Tuning a minibinder against an AhpD family domain

The target is the alkylhydroperoxidase AhpD family core domain from Mycolicibacterium gilvum.

Target sequence: MTQTLATRSRLKIYKASPELYDAMMVLSTAAAKDVDPALGELIKIRASQMNRCAFCLDMHTRDARKIGVSEQKLDLLSAWAEAAGVFDDAERAALALTEAITELGHAGVSDDVYEDAAAVFSDRELGQVIAMAVTINAWNRINAAVRTPPPRR

Starting binder, 75 residues: VSDVFISPEQFEAFKAFVIEVNPDAKKLSDADKEKIAKKFFKLLGPDSGKFDAKVLFAQASHGIYFDVQRVLDDQ

Computed backbone of the complex, before any changes:
Amino acid sequence: MTQTLATRSRLKIYKASPELYDAMMVLSTAAAKDVDPALGELIKIRASQMNRCAFCLDMHTRDARKIGVSEQKLDLLSAWAEAAGVFDDAERAALALTEAITELGHAGVSDDVYEDAAAVFSDRELGQVIAMAVTINAWNRINAAVRTPPPRR
Amino acid sequence: VSDVFISPEQFEAFKAFVIEVNPDAKKLSDADKEKIAKKFFKLLGPDSGKFDAKVLFAQASHGIYFDVQRVLDDQ
């Protein structure tokens, strides 16, 4: 890693693989349907924290503020499990599921994590929460591979 | 895009959004911004009229960011 890493671009993958970005736009739009918008931003931010995607964090924390997600939720999101009374049951279930999907290790997605989410969400909602978590992880990995810098503001 | 209707209010909201998502969009003409808007609204279909604009546009921030870059870099 060098001090100039954040200022140097890699491949412009959106030019090299325009089909990827076209498909990702379709996937992103499809995955957002029937997900509470504020919950969706929490999912996207949490995955982006875990994957250390600065571009995605800049984008989705700004989007979350526009939708009205509180500063307290944003500040405590990386420690949501310990933030008693800040995140409701649906948010907590979705965040646990998002973490398990993001850090998909040897144990996969445990029955407890899945069943807690299934108890709170309809089949449609649960499918879309999963879709959103998978979709943001794909974006995180694209941006990590080519080191997309956050825009200057 | 022929089959997509975007109201003037929706387009003005989109123009503000696209610049906020990607500041380089200030370099785009309104015609280029309209192309990007129509692509996005076509994907939404009938849902495009149902949501607050800021909520609606946040669904596609990644794609819209890179559509701006593609248009700028095509030259």

All structures and binding outcomes here are computational estimates, and none has been measured.

The starting binder lays its helix 6 across a largely aromatic surface formed by target Tyr14, Tyr21, Phe55, Met59 and Trp139. Binder helix 3 rests on target Met25 and Val26, helix 5 runs past target Ala32, Pro37 and Ile67, and helix 1 reaches target Arg62 and Lys66. Each trial alters the running best, initially this design, and is compared with it.

Trial 1. With R70I, predicted affinity falls sharply. Binder Arg70, in helix 6, lies against target Tyr14 and Pro18 and forms a salt bridge with Asp22. The variant cannot be placed reliably on the target. Isoleucine lacks both the reach and the charge of arginine, which probably explains the loss. Arg70 stays.

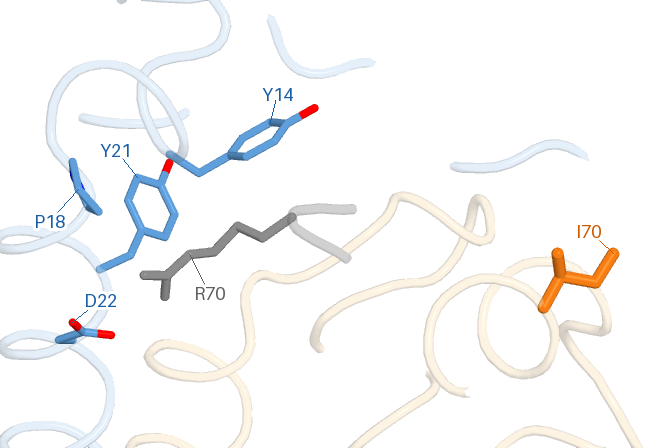
R70I overlaid on the earlier pose near target Tyr14, Pro18 and Asp22, with the old side chain gray, the new one orange and target residues blue. Each close-up shows one of several predicted models, with close polar atoms joined by dashes; a bond that most other predictions lack is treated as absent in the text.

Trial 2. F17M and L43Y together are expected to reduce affinity. In binder helix 1, Met17 meets target Lys66, whereas Phe17 only grazes Asp63. In helix 3, Tyr43 covers target Met25 and Val26 just as leucine does. Elsewhere, binder Ala58 gains a backbone hydrogen bond to target Lys44, while binder Val55 leaves target Ile67. Neither change can be singled out, and both are dropped.

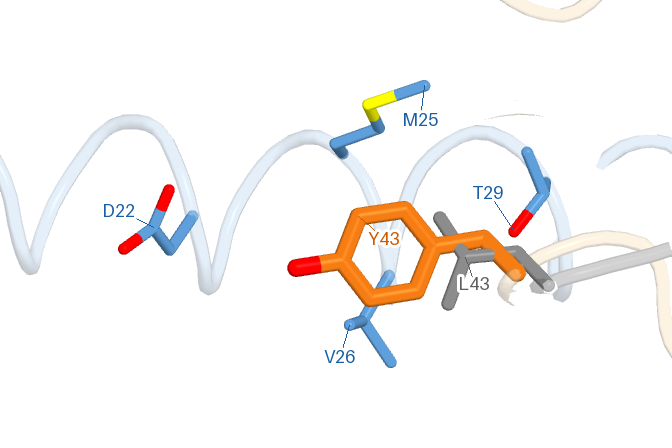
L43Y beside target Met25 and Val26.

Trial 3. Y65I with D73G brings a large decrease in predicted affinity. Both sit in helix 6, where binder Tyr65 nestles against target Phe55, Met59 and Pro151, and Asp73 pairs with target Lys12 and hydrogen bonds to Tyr14. No dependable pose emerges. Losing the ring, losing the charge or loosening the helix with glycine could each be responsible. Neither is kept.

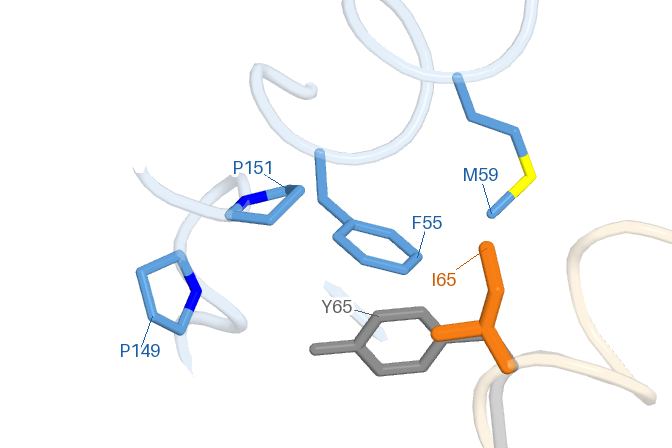
Y65I beside target Phe55, Met59 and Pro151.

Trial 4. When H62W and F66M are combined, predicted affinity falls steeply. In helix 6, binder Trp62 reaches target Tyr21 and Asn143 but gives up histidine's hydrogen bond to His60 and its contact with Cys56. Binder Met66 retains target Tyr14 and Tyr21 but loses the Phe55, Trp139 and Thr148 contacts of phenylalanine. Either the missing polar partner or the thinner aromatic packing may be costly, and both changes are discarded.

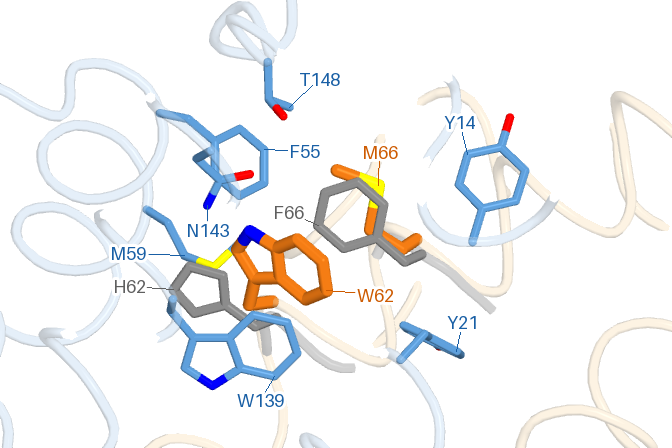
H62W and F66M among target Tyr14, Tyr21, Phe55 and Trp139.

Trial 5. D47E and A60V leave predicted affinity about the same. Binder Asp47, in helix 4, only brushes target Lys33, and Glu47 ends up near the like-charged Asp34. Binder Val60, in the loop before helix 6, touches target Met25 as alanine does. New contacts elsewhere, including binder Leu43 with target Thr29, may offset a lost salt bridge between binder Lys39 and target Asp22. The running best is unchanged.

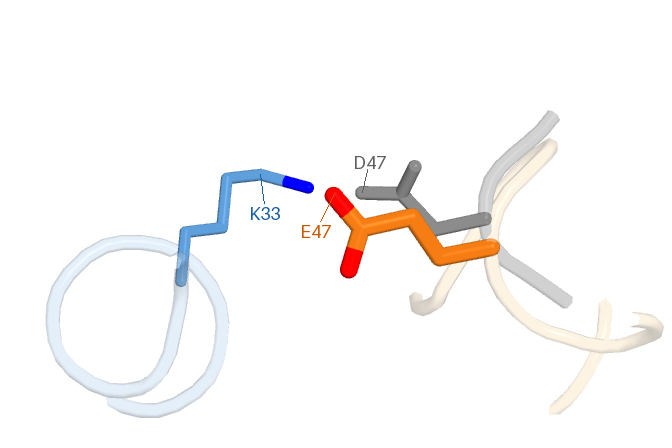
D47E near target Lys33.

Trial 6. Predicted affinity decreases with E20N and Q59E. Binder Glu20, in helix 1, forms salt bridges with target Arg62 and Lys66. Neutral Asn20 hydrogen bonds to Arg62 but cannot pair charges. In helix 5, binder Glu59 rests on target Ala32 as glutamine does, now bringing a charge to a nonpolar neighbor. Either change could be at fault, and neither is retained.

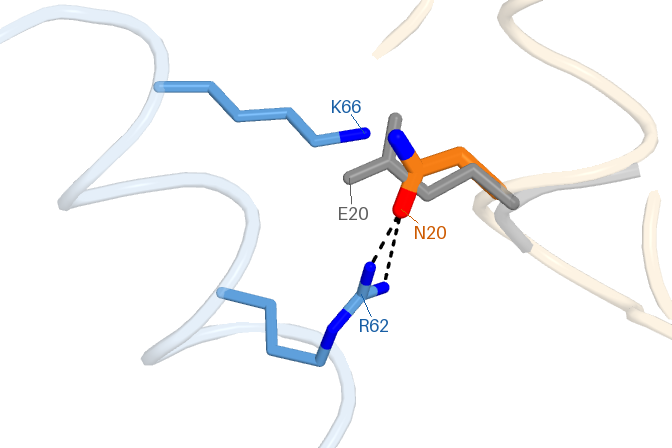
E20N facing target Arg62 and Lys66.

Trial 7. With H62E, predicted affinity rises. Binder Glu62 keeps the hydrogen bond to target His60 and the packing against Met59 and Trp139, though it no longer touches Phe55 or Cys56. Binder Phe40 also picks up target Thr29. A carboxylate may be a better partner for target His60 than another histidine, enough to outweigh the lost packing. This becomes the running best.

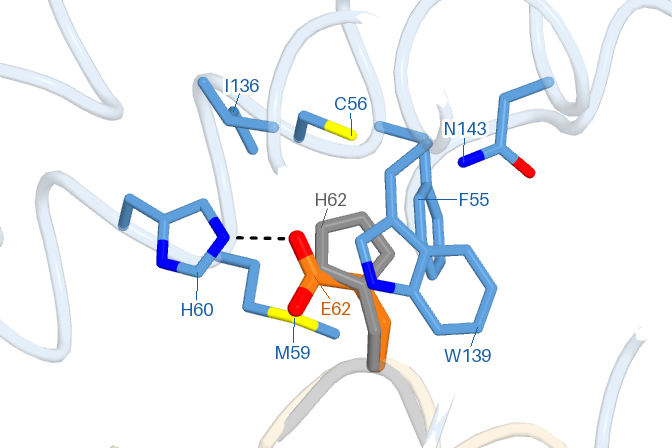
H62E among target Phe55, Met59, His60 and Trp139.

Trial 8. Adding A60N and Q69L is expected to enhance affinity. Binder Ala60 now only skims target Met25 and Thr29, whereas Asn60 lies against Met25 and hydrogen bonds to its backbone and to Thr29. In helix 6, binder Leu69 offers the ring of target Tyr14 a more hydrophobic neighbor than glutamine. Binder Leu43 also replaces Phe40 against target Thr29. This trial cannot divide the credit, and both changes join the running best.

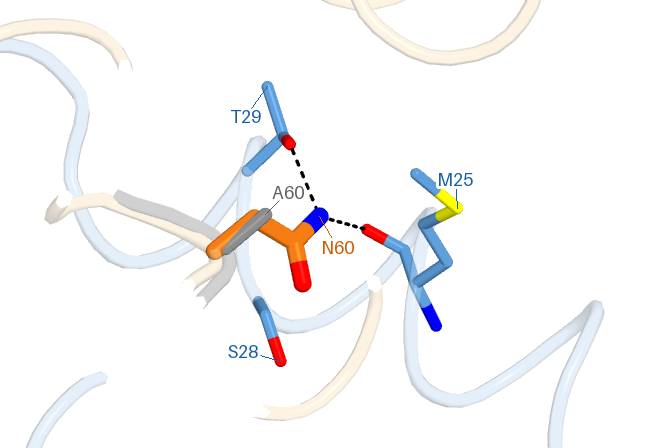
A60N beside target Met25, Ser28 and Thr29.

Trial 9. K54N makes no appreciable difference to predicted affinity. Binder Lys54, in helix 5, lies along target Lys66, which the shorter asparagine hardly reaches. Packing between like-charged side chains may be worth little to begin with. The running best keeps lysine.

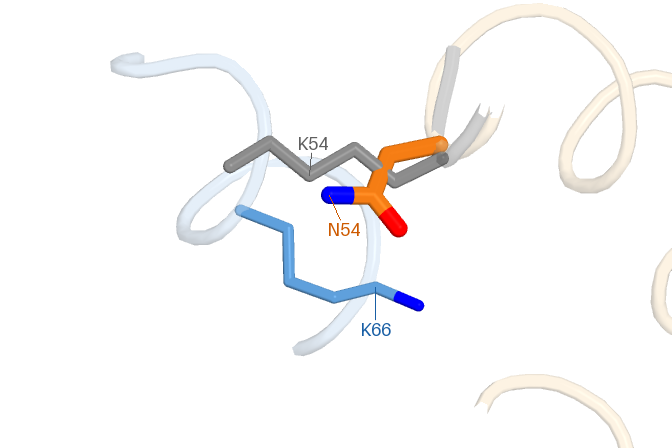
K54N near target Lys66.

Trial 10. Under L69Q, predicted affinity falls. Binder Gln69 still touches target Tyr14, but binder Val55, Asn60 and Arg70 lose their packing with target Ile67, Met25 and Pro18, respectively. This reversal isolates position 69 and shows that leucine contributes, probably by covering the tyrosine with a nonpolar surface and steadying the pose. Leu69 stays.

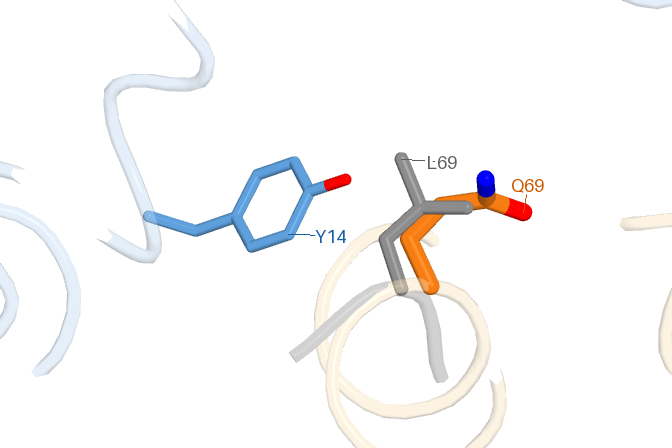
L69Q against target Tyr14.

Trial 11. For D47M with V55T, predicted affinity holds roughly steady. In the running best, binder Asp47 forms a salt bridge with target Lys33, while Met47 finds no lasting partner. Binder Thr55, in helix 5, is shaped like valine and preserves its contacts with target Pro37 and Ile67. The salt bridge appears dispensable, but neither change is adopted.

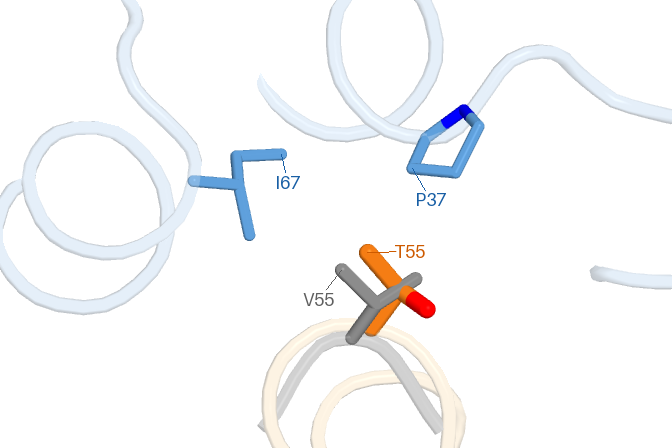
V55T beside target Pro37 and Ile67.

Trial 12. I6V and Q59F are expected to reduce affinity. Binder position 6 lies in a loop, with no persistent target contact before or after. Binder Phe59 trades glutamine's packing on target Ala32 for glancing contacts, and binder Lys54 and Arg70 lose packing too, despite new backbone hydrogen bonds to target Tyr21. The bulky ring may shift the pose, although it is not tested alone. Both are dropped.

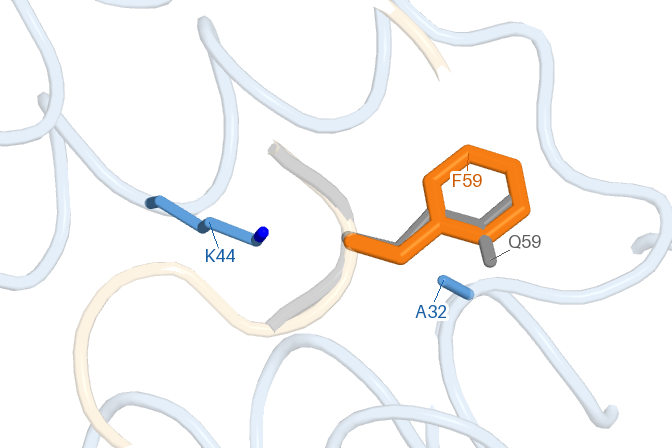
Q59F near target Ala32 and Lys44.

Trial 13. Combining K54N and V55T leaves predicted affinity essentially level. Binder Asn54 touches target Lys66 this time, while Thr55 keeps target Pro37 but loses Ile67. Binder Leu43 also slips off target Thr29. This stretch of helix 5 seems tolerant of small polar side chains. The running best stands.

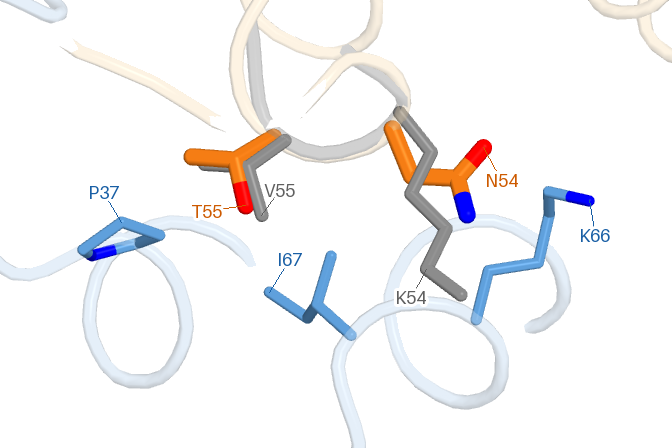
K54N and V55T near target Pro37, Lys66 and Ile67.

Trial 14. E20D has little effect on predicted affinity. Binder Glu20 currently pairs with target Lys66, while Asp20 forms salt bridges with both Arg62 and Lys66 but gives up packing against the lysine. The backbone hydrogen bond to target Arg153 persists. Either acid seems to suit this basic patch, and glutamate remains.

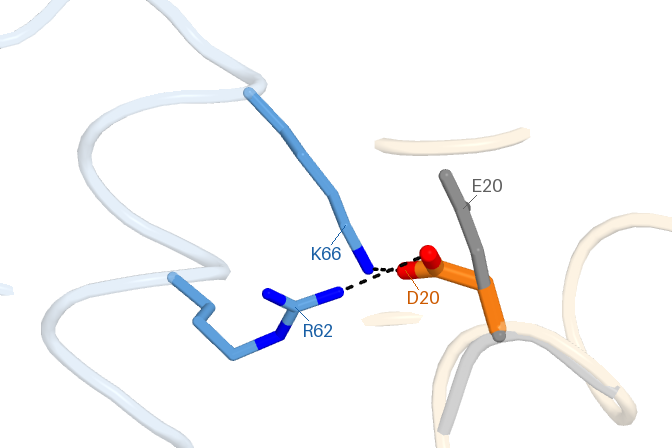
E20D facing target Arg62 and Lys66.

Trial 15. V21A causes a large fall in predicted affinity. Binder Val21, in helix 1, makes only faint contact with target Met59 and Pro151, yet the variant has no trustworthy pose. The contacts do not explain so large an effect; valine may support the binder's own fold. It is retained.

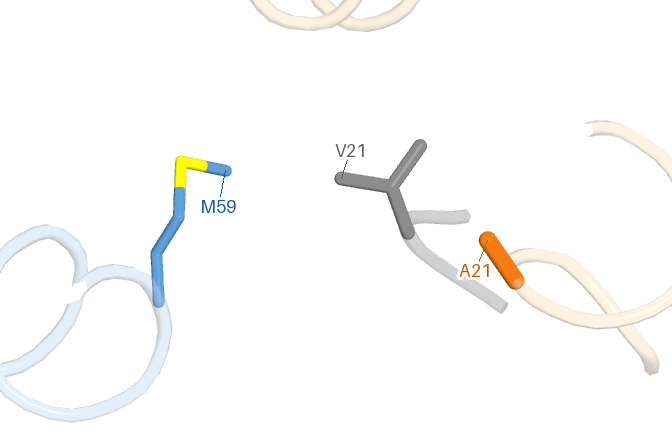
V21A overlaid on the earlier pose near target Met59.

Trial 16. Predicted affinity decreases with E62D. Binder Asp62 still hydrogen bonds to target His60 and touches Met59 and Trp139, but it no longer packs against the histidine. Since the charge is unchanged, glutamate's extra methylene probably gives the better fit. Glu62 stays.

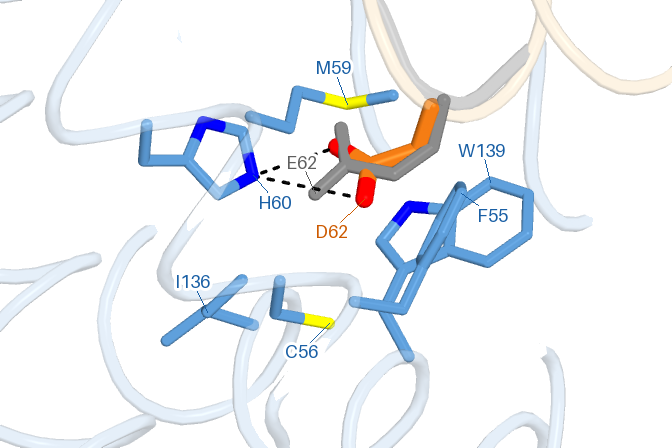
E62D among target Met59, His60 and Trp139.

Trial 17. Q59E alone is expected to reduce affinity greatly. Binder Gln59 rests on target Ala32, and with glutamate no reliable pose is found. The side chains are nearly the same shape, so the added charge or lost hydrogen bond donor is the likely cause. This change may also account for the decline in trial 6. Glutamine is kept.

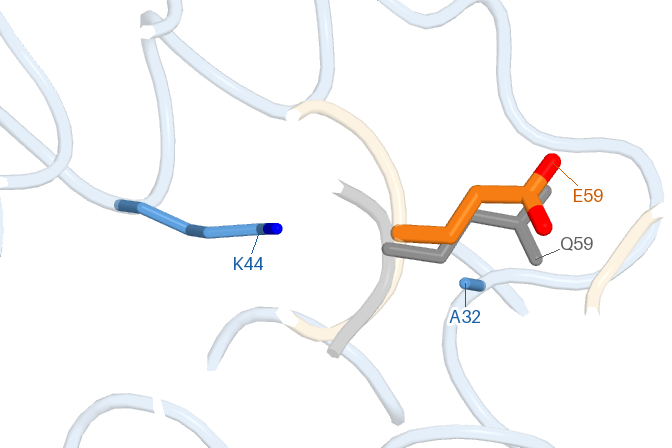
Q59E near target Ala32 and Lys44.

Trial 18. With V21A and D67S, predicted affinity falls heavily. Binder Asp67, in helix 6, just grazes target Met25, and the variant again cannot be placed with confidence. V21A does comparable damage alone, so little can be concluded about serine. Neither change is kept.

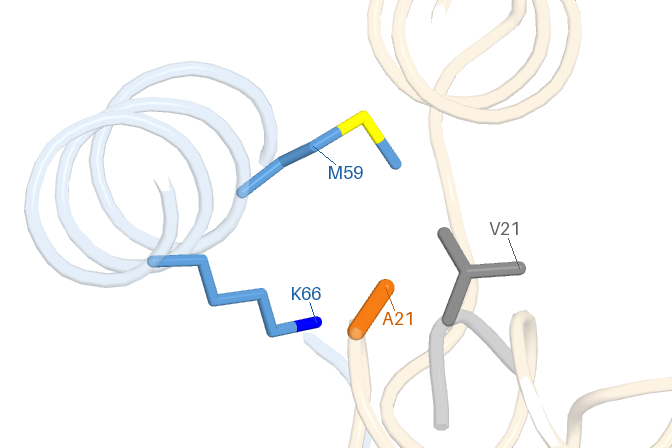
V21A overlaid on the earlier pose near target Met59 and Lys66.

The overall best is the design from trial 8, carrying A60N, H62E and Q69L. Its modelled interface is confident, and its predicted affinity is far higher than that of the start.

Final binder: VSDVFISPEQFEAFKAFVIEVNPDAKKLSDADKEKIAKKFFKLLGPDSGKFDAKVLFAQNSEGIYFDVLRVLDDQ

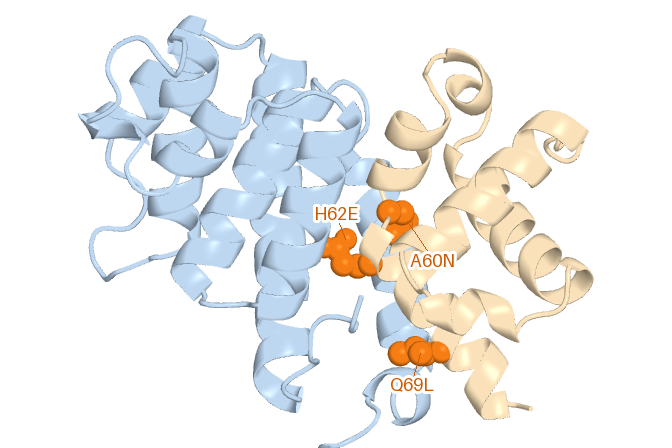
The final complex, with the target pale blue, the binder pale orange and side chains that differ from the start as orange spheres.

Against this target, the predictions favor an interface built around binder helix 6. They prefer glutamate at binder position 62 to reach target His60, leucine at 69 to cover target Tyr14, and arginine at 70 to pair with target Asp22. Binder Tyr65 and Phe66 fill the aromatic surface, and Asp73 pairs with target Lys12. These seem worth preserving, though each is altered only alongside another change. Binder Asn60 supplies hydrogen bonds to target Met25 and Thr29, but its separate benefit is unproven.

Outside that helix, the predictions favor glutamine at binder position 59, valine at 21 and probably an acid at 20, while positions 47, 54 and 55 tolerate the substitutions tried. They argue against shortening binder Val21 or Glu62, replacing Arg70 with a short hydrophobic side chain, and placing an acid, or possibly a bulky ring, at 59.